Student: The target is a DUF4174 domain-containing protein from Cyclobacterium, and the binder is a 63-residue miniprotein.
Target sequence: MFYLLTLLSLSLMINDPDPTTLKELQWKNRILLIFPGEQTKKLPELAWAEDLEEKLADRDLIYFTLGDSLSGNSDFTFSESYRHTLRKKYAPGCNMGCYVLIGKDGGAKLKKEQARVNWAELFATIDAMPMRIREMKRSENGTRR
Starting binder: SDIIREAARVVRRYYDAGLDDPEIYEALKRFLKRRGLDPDEVDEIASLFFEGGNIAEILERAQ

The predicted pose of the binder on its target:
């Protein structure tokens, strides 16, 4: 047994979390799915914003870039076959790159075909949602984040 | 407009009763089905009270 095999096994254990689905995330997270353009093959840019990580976490918002590889702001993963399902369902008509906001109720709330993610618009959309307003009231009055 | 206002009362009643968001969502869907809405209408309207968009715009569009 080589130490190389041991290191490879540890690397596989660290980098192989159980895949999830949108249904398993329902009622826990809001989700932004980010797709490359069919023509451009380019993902929308993740524009930098001040305190972005905190603002995302405050809204339970996780994102996934569904390019050649999967990336995002969480440890959650989708299987390769599930990524194909997501592209088929949400990416059609996405010529220049787009993103789709999925609410905590599992429904698509907003789809934009844009070269850059507009975080301010996304946060304003979420903050107007009745469930978000209730969450903020509960956080103000209780032990929630 | 009538159905949206009735749905709002249902959501408020169950919220005040301490039900959680998934429970209220399912209860609201049952209410809408009893009112004769088809499955797509049920899902669309139920979502408005949780992760829907602008409530004022939705009420303006409601019948």
């Amino acid at each position: 047994m080589f130490y190389l095999l041991t290191l490879l096994s540890l690397s596989l254990m660290i980098n192989d979390p159980d895949p999830t689905t949108l249904k398993e995330l329902q009622w826990k997270n809001r989700i932004l799915l980010i797709f490359p353009g069919e023509q451009t093959k380019k993902l929308p840019e993740l524009a930098w914003a001040e305190d972005l990580e905190e603002k995302l976490a405050d809204r339970d918002l996780i994102y996934f870039t569904l390019g050649d590889s999967l990336s995002g702001n969480s440890d959650f993963t989708f299987s390769e076959s599930y990524r194909h399902t997501l592209r088929k369902k949400y990416a059609p008509g996405c010529n220049m790159g787009c993103y789709v906001l999925i609410g905590k109720d599992g429904g698509a709330k907003l789809k934009k075909e844009q070269a850059r993610v507009n975080w301010a618009e996304l946060f304003a959309t979420i903050d107007a949602m009745p469930m978000r307003i209730r969450e903020m009231k509960r956080s103000e009055n209780g032990t929630r984040r | 407009s009538d159905i949206i206002r009735e749905a709002a009362r249902v959501v408020r009643r169950y919220y005040d009763a301490g039900l959680d968001d998934p429970e209220i969502y399912e209860a609201l869907k049952r209410f809408l089905k009893r009112r004769g809405l088809d499955p797509d209408e049920v899902d669309e309207i139920a979502s408005l009270f949780f992760e829907g968009g602008n409530i004022a715009e939705i009420l303006e569009r409601a019948q």
None of these binders has been made or tested in a laboratory; the structures and the binding effects alike are computed. The first mutant is G53P. G53 sits in the binder's loop before helix 4 and only grazes the target's A128. What does proline do there?

Tutor: Computed binding goes up, so G53P becomes the incumbent. The contacts don't account for it: P53 has no lasting contact with the target, and the binder's D21 even loses its salt bridge with the target's R138. One possible reason is that proline is more rigid than glycine and may steady the loop.

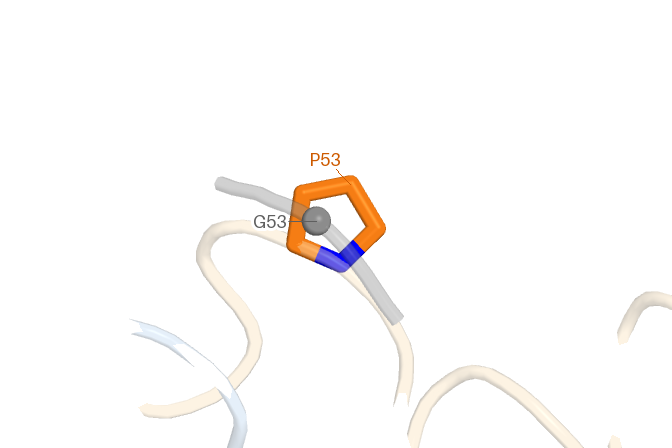
Close-up of G53P, with the old side chain in gray and the new one in orange; no target residue (blue) is close enough to be drawn. Here and below, any dashes link polar atoms that lie close in one sampled model; the description keeps to bonds found in a majority of the models.

Student: Next is D43E, in helix 3 of the binder. D43 has no lasting contact with the target. Does a longer acid change anything?

Tutor: Computed binding stays about level, and the incumbent keeps D43. E43 doesn't reach the target either. The substitution keeps the negative charge and adds only a little length, so a flat result is unsurprising.

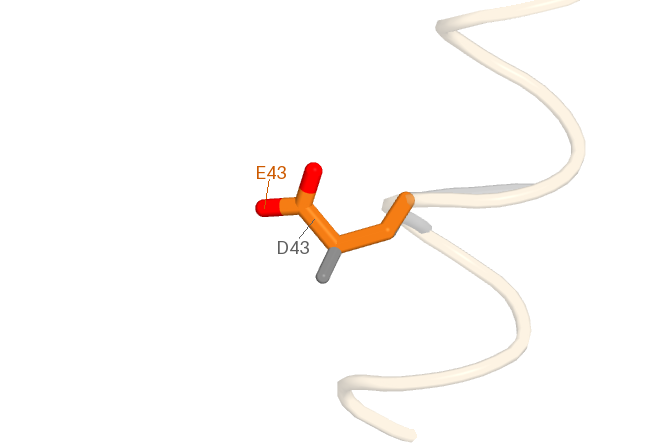
Close-up of D43E, with no target residue close enough to be drawn.

Student: E60R reverses a charge in helix 4. E60 has no steady partner on the target. Does the reversal matter?

Tutor: Hardly: computed binding is about the same, and E60 stays. R60 finds no target partner. Elsewhere, the binder's D21 regains a salt bridge with the target's R138, yet the prediction doesn't improve with it. A charge this far from the target probably has little to act on.

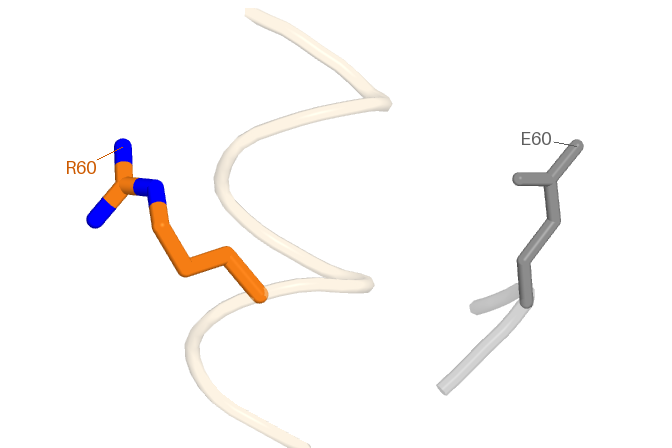
Close-up of E60R, the old binder laid onto the new pose, with no target residue close enough to be drawn.

Student: A7S puts a small polar residue into helix 1, where A7 makes no lasting target contact. What is the effect?

Tutor: There is no clear change in computed binding, so the incumbent is unchanged. S7 is as remote from the target as A7 is, and the two side chains are similar in size.

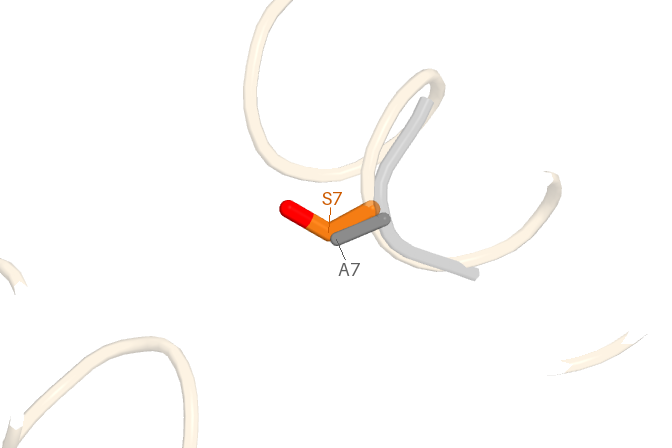
Close-up of A7S, with no target residue close enough to be drawn.

Student: Now F49L, in helix 3. F49 makes a hydrogen bond to the target's R134, but through its backbone. Does the side chain matter?

Tutor: Not noticeably; computed binding holds about steady and F49 remains. L49 loses that backbone bond and only brushes the target's P130 and R134. Around it, P53 now packs against the target's T125, while E51 loses a backbone hydrogen bond to K109. These gains and losses may roughly cancel.

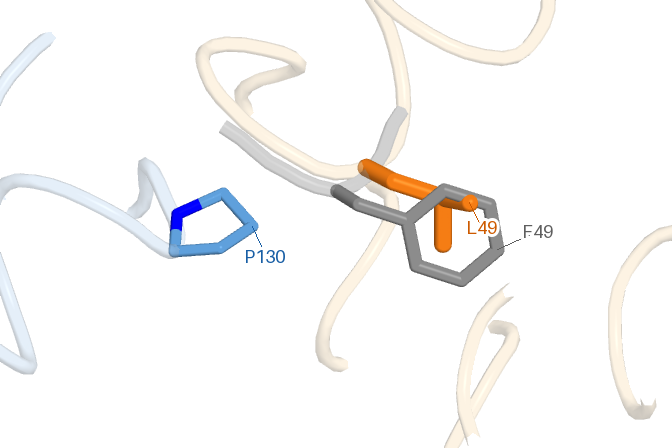
Close-up of F49L, with the target's P130 drawn.

Student: The next mutant carries two substitutions, Y15Q+F50D. In the incumbent, Y15 on helix 1 packs against the target's R134 and hydrogen-bonds to it. F50 on helix 3 packs on the target's W27 and pairs backbone to backbone with M131. What happens when both change?

Tutor: Computed binding goes down, and neither substitution is kept. Q15 merely skims R134. D50 still lies against W27 and M131 and keeps the backbone pairing, but its negative charge sits near the target's D105, also negative. D21 loses its packing on W27 too. That like-charge pair is a plausible cost, though this mutant can't say how much each substitution contributes.

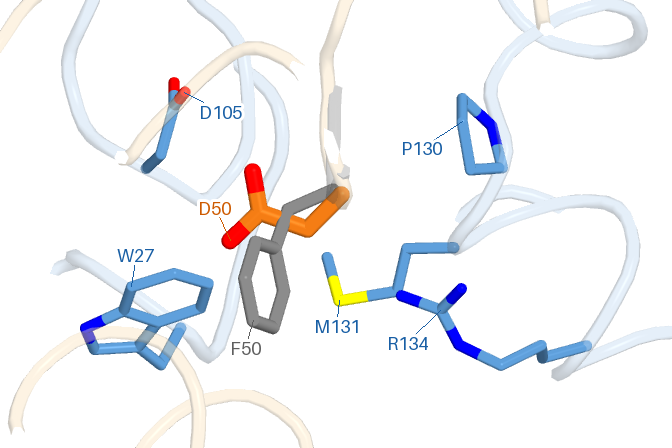
Close-up of F50D from the Y15Q+F50D mutant, with the target's W27, D105, P130, M131 and R134 drawn.

Student: S47F is also in helix 3. S47 hydrogen-bonds to the target's D105 and K109. Can a large aromatic ring take over?

Tutor: Computed binding goes down, so S47 stays. F47 packs against the target's D105 and G107, but both hydrogen bonds are gone, and the binder's Y25 no longer packs on D105. Phenylalanine can't replace serine's hydrogen bonds to two charged residues, which probably explains at least part of the drop.

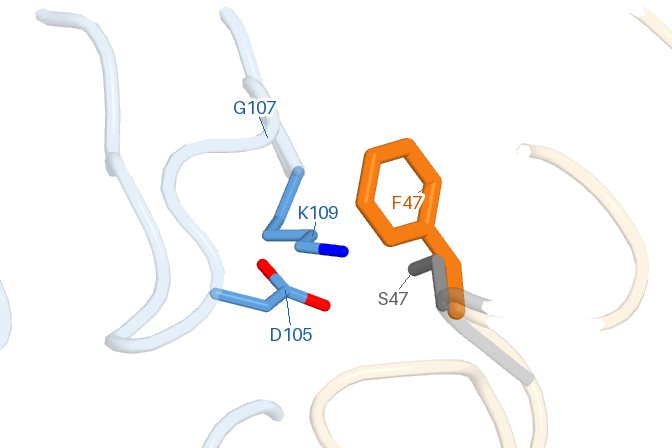
Close-up of S47F, with the target's D105, G107 and K109 drawn.

Student: F50Y returns to position 50 alone. F50 packs on the target's W27 and shares backbone hydrogen bonds with M131. The ring stays and a hydroxyl is added. Is that tolerated?

Tutor: Computed binding goes down here as well, and F50 is retained. Y50 still packs on W27, now touches the M131 side of the site as well, and keeps the backbone pairing. The visible loss is elsewhere: Y15 no longer packs on R134. Perhaps the added polar group is a poor fit beside two largely hydrophobic residues, but the contacts alone don't settle it.

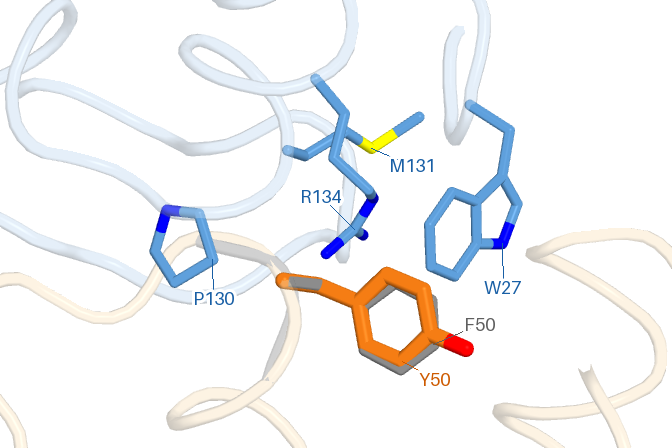
Close-up of F50Y, with the target's W27, P130, M131 and R134 drawn.

Student: G52F fills out the loop next to P53. G52 lightly touches the target's A128, M129 and P130. Does a big side chain gain more surface?

Tutor: It doesn't, and computed binding goes down; G52 stays. F52 has the same three faint contacts as glycine, though P53 now packs on the target's T125. The contacts don't explain the loss. The likeliest suspect is sheer bulk, added where it earns no firmer hold.

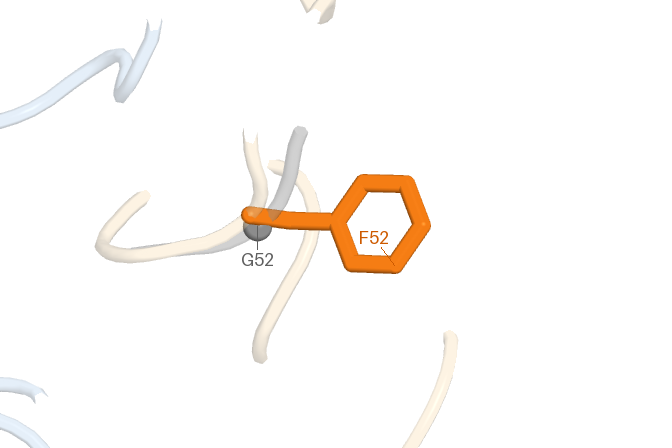
Close-up of G52F, with no target residue close enough to be drawn.

Student: Y15F removes just one hydroxyl. Y15 both packs on the target's R134 and hydrogen-bonds to it. Which part counts?

Tutor: Computed binding goes down, so the incumbent keeps Y15. F15 still packs on R134, but the hydrogen bond is absent. Since the hydroxyl is all that differs, the lost bond is the natural explanation, at least in this version of the binder.

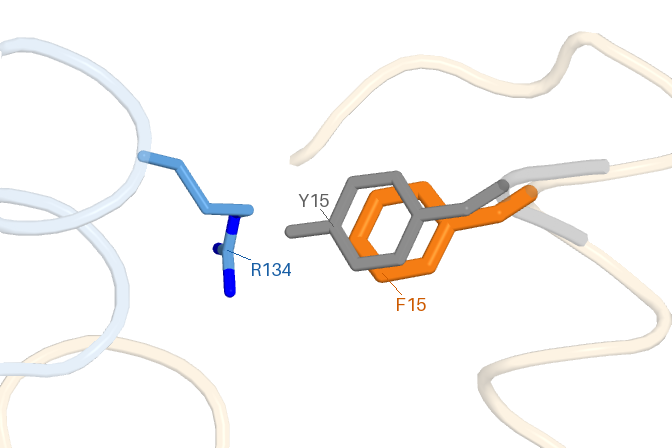
Close-up of Y15F, with the target's R134 drawn.

Student: Another double mutant: F50M+I55L. F50 has the W27 packing and the backbone pairing with M131, while I55 on helix 4 packs on the target's P130. Both new residues are hydrophobic. What follows?

Tutor: Computed binding goes up by a large margin, and both substitutions join the incumbent. M50 packs on W27 and M131 and keeps the backbone pairing; L55 still packs on P130. P53 now lies against the target's T125 and M129. There are losses too: Y15's hydrogen bond to R134, D21's packing on W27 and Y25's packing on D105. Flexible, unbranched methionine may suit the hydrophobic surface around W27 and M131, but the two substitutions are never separated, so the credit is shared.

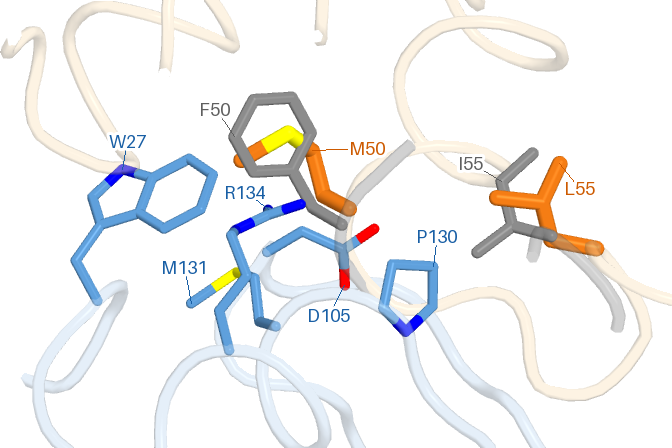
Close-up of F50M+I55L, with the target's W27, D105, P130, M131 and R134 drawn.

Student: A7S comes round again, now on the new incumbent. A7 still has no steady target contact. Does the changed background matter?

Tutor: Computed binding is about the same once more, and A7 stays. S7 still doesn't meet the target, so this position seems indifferent to the swap in both backgrounds.

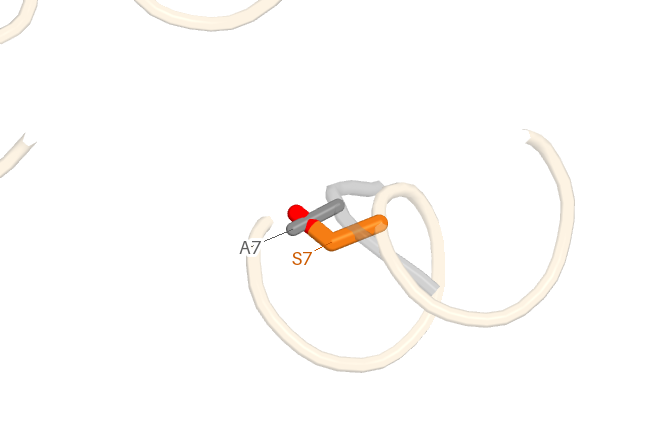
Close-up of A7S on the newer incumbent, with no target residue close enough to be drawn.

Student: N54E adds a negative charge to the loop beside P53. N54 has no lasting target contact. Does the charge help?

Tutor: Computed binding barely moves, and N54 is kept. E54 doesn't engage the target. Neighbors shift: L19 and F49 gain backbone hydrogen bonds to the target's R138 and R134, and E51 packs on K109, while M50 loses its packing on M131. Those changes may offset one another.

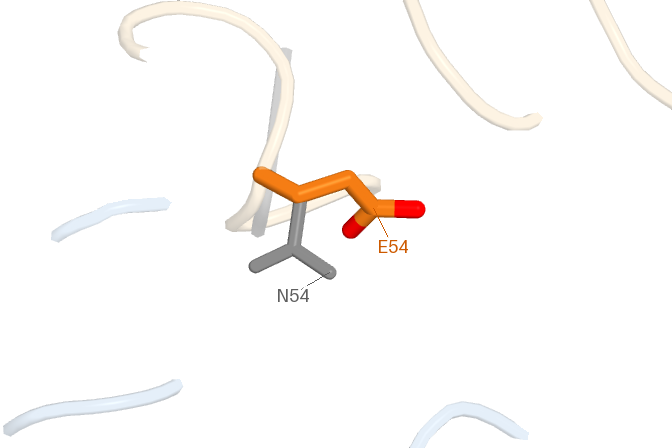
Close-up of N54E, with no target residue close enough to be drawn.

Student: D40E is another acid-for-acid substitution in helix 3, at a residue with no steady target contact. Is it any different from D43E?

Tutor: It ends the same way, with computed binding about level and D40 retained. E40 makes no lasting contact, and the charge is unchanged, so little is altered that the target could sense.

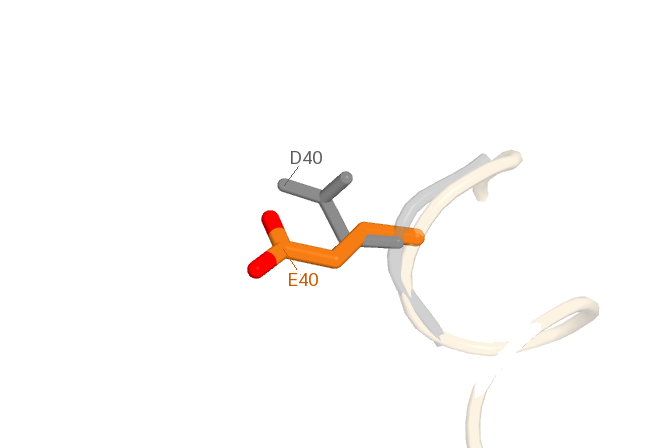
Close-up of D40E, with no target residue close enough to be drawn.

Student: D2R swaps an acid for a base near the start of helix 1. D2 doesn't hold on to the target at all. Does the charge carry that far?

Tutor: Apparently not. Computed binding is about unchanged, and D2 remains. R2 has no steady target contact, which fits the flat result.

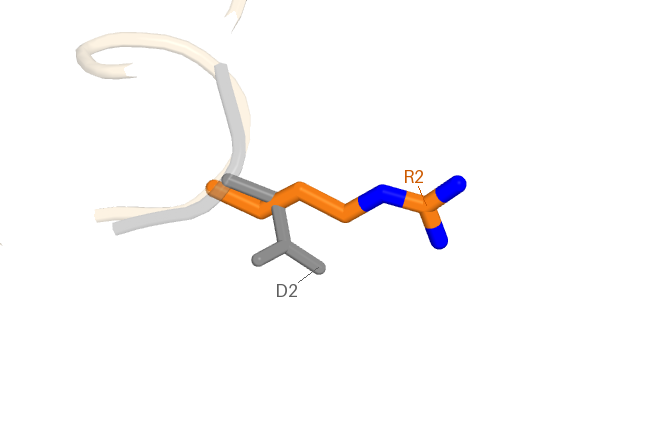
Close-up of D2R, with no target residue close enough to be drawn.

Student: Y15R+E51F changes two contact residues. Y15 now only packs on the target's R134. E51, on helix 3, forms a salt bridge with the target's R30, hydrogen-bonds to the backbone of K104, and packs on G103, K104, D105, M129 and M131. What survives?

Tutor: Computed binding goes down drastically, and the incumbent stands. The prediction no longer places this mutant reliably on the target, so no new contacts can be read from it. Phenylalanine has no charge with which to keep the salt bridge to R30, a probable major loss. Still, R15 arrives at the same time, so E51F can't take all the blame.

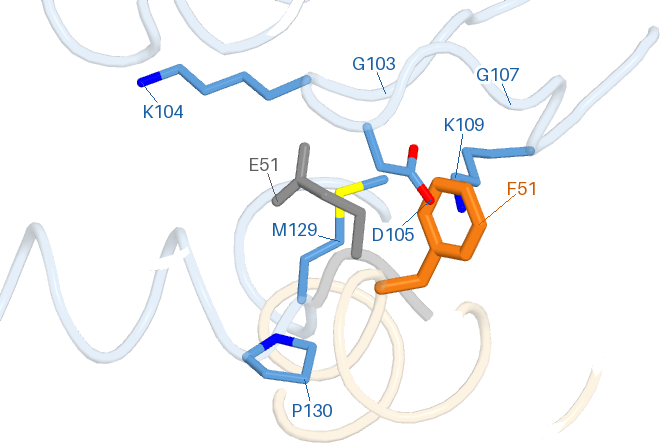
Close-up of E51F from the Y15R+E51F mutant, laid onto the earlier design's pose, with the target's G103, K104, D105, G107, K109, M129 and P130 drawn.

Student: Y15P tests position 15 alone. Y15 packs on the target's R134, without the earlier hydrogen bond. Proline is a poor helix former, so what happens?

Tutor: Computed binding stays about the same, and Y15 is kept. P15 has only a slight touch on R134, while D21 regains packing on the target's W27. With the tyrosine's hydrogen bond already gone, there may be less left to lose here than when Y15F was tried.

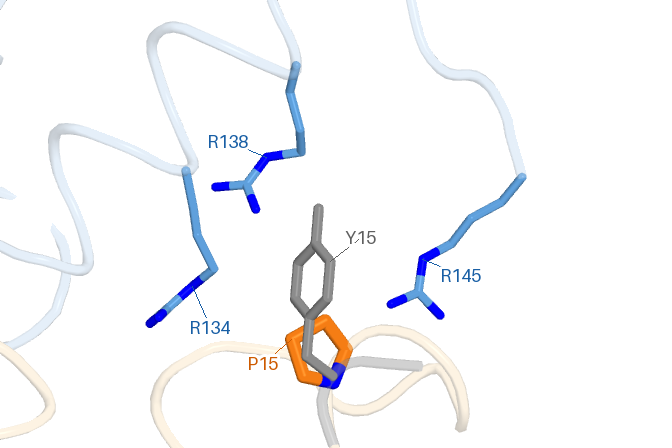
Close-up of Y15P, with the target's R134, R138 and R145 drawn.

Student: L48F enlarges a hydrophobic residue in helix 3. L48 just grazes the target's P130. Is a bigger ring useful?

Tutor: Computed binding goes down sharply, so L48 stays. F48 grazes P130 just as leucine does, and D21 even gains packing on W27. Nothing in the contacts explains so large a fall; the ring's extra size may disturb the binder itself, but that is a guess.

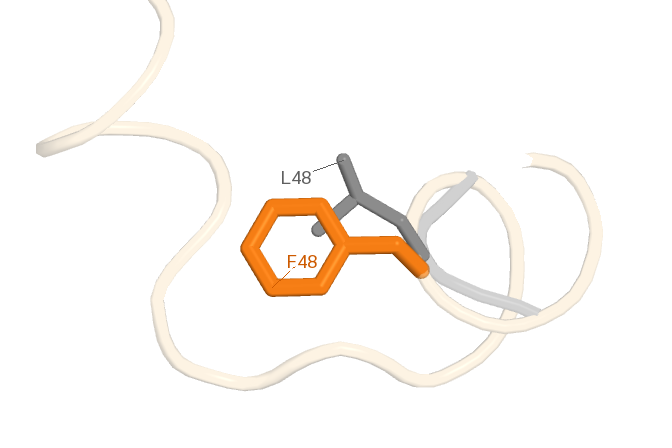
Close-up of L48F, with no target residue close enough to be drawn.

Student: I24V trims one carbon from a helix 2 residue that has no lasting target contact. Can so small a change register?

Tutor: It does: computed binding goes up, and I24V is carried forward. V24 itself still doesn't contact the target. D21 packs on W27 but gives up its salt bridge with R134. That packing can't be the whole reason, because it also appears in Y15P and L48F, neither of which improves. The cause stays open.

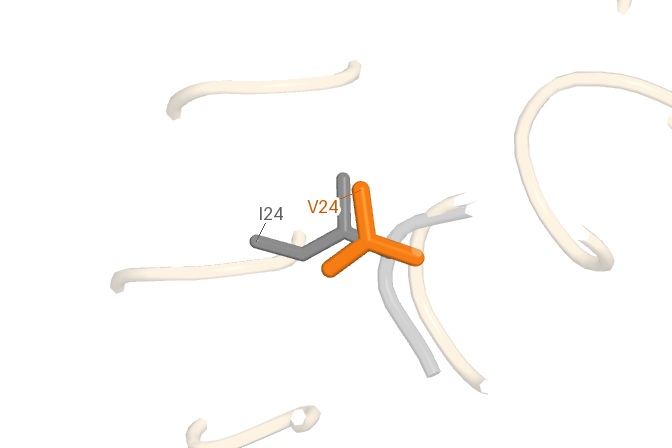
Close-up of I24V, with no target residue close enough to be drawn.

Student: So which design finishes best?

Tutor: The one carrying G53P, F50M, I55L and I24V, whose computed binding is far above the starting binder's.
Final binder: SDIIREAARVVRRYYDAGLDDPEVYEALKRFLKRRGLDPDEVDEIASLFMEGPNLAEILERAQ

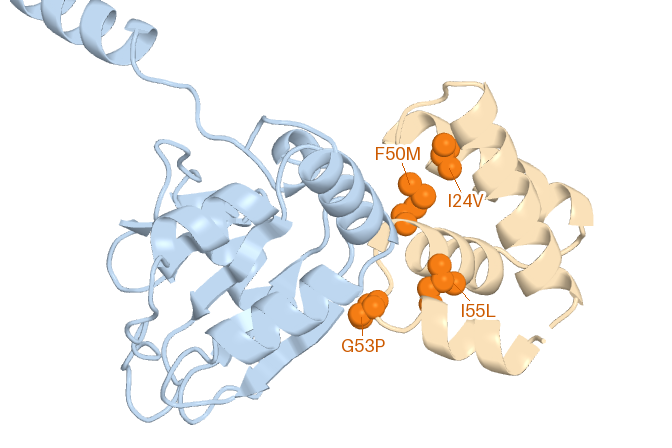
The whole final complex, with the target in pale blue, the binder in pale orange and the side chains that differ from the start as orange spheres.

Student: What does this target want from a binder, then?

Tutor: The predictions favor a hydrophobic patch ringed by polar and charged contacts. At the patch, M50 covers the target's W27 and M131, L55 meets P130, and P53 reaches T125 and M129. Position 50 disfavors tyrosine, and probably aspartate, which is seen only alongside Y15Q. M50 and L55 are proven only as a pair, and only in the computation.

Around the patch, E51 wants to stay acidic for R30, though its one replacement comes together with Y15R. S47 should remain small and able to hydrogen-bond to D105 and K109. D21, P22 and Y25 all pack on W27 in the final model, but none is ever varied, so what they need is untested. Y15 depends on context: losing its hydroxyl hurts in the earlier incumbent, yet even proline is tolerated once M50 and L55 are in place.

The predictions also advise against bulk at G52 and L48, where phenylalanine adds no real contact and computed binding falls. Proline at 53 and valine at 24 are favored for reasons the contacts don't show. The substitutions tried at positions 2, 7, 40, 43, 49, 54 and 60 change little, so effort is better spent where the binder meets the target.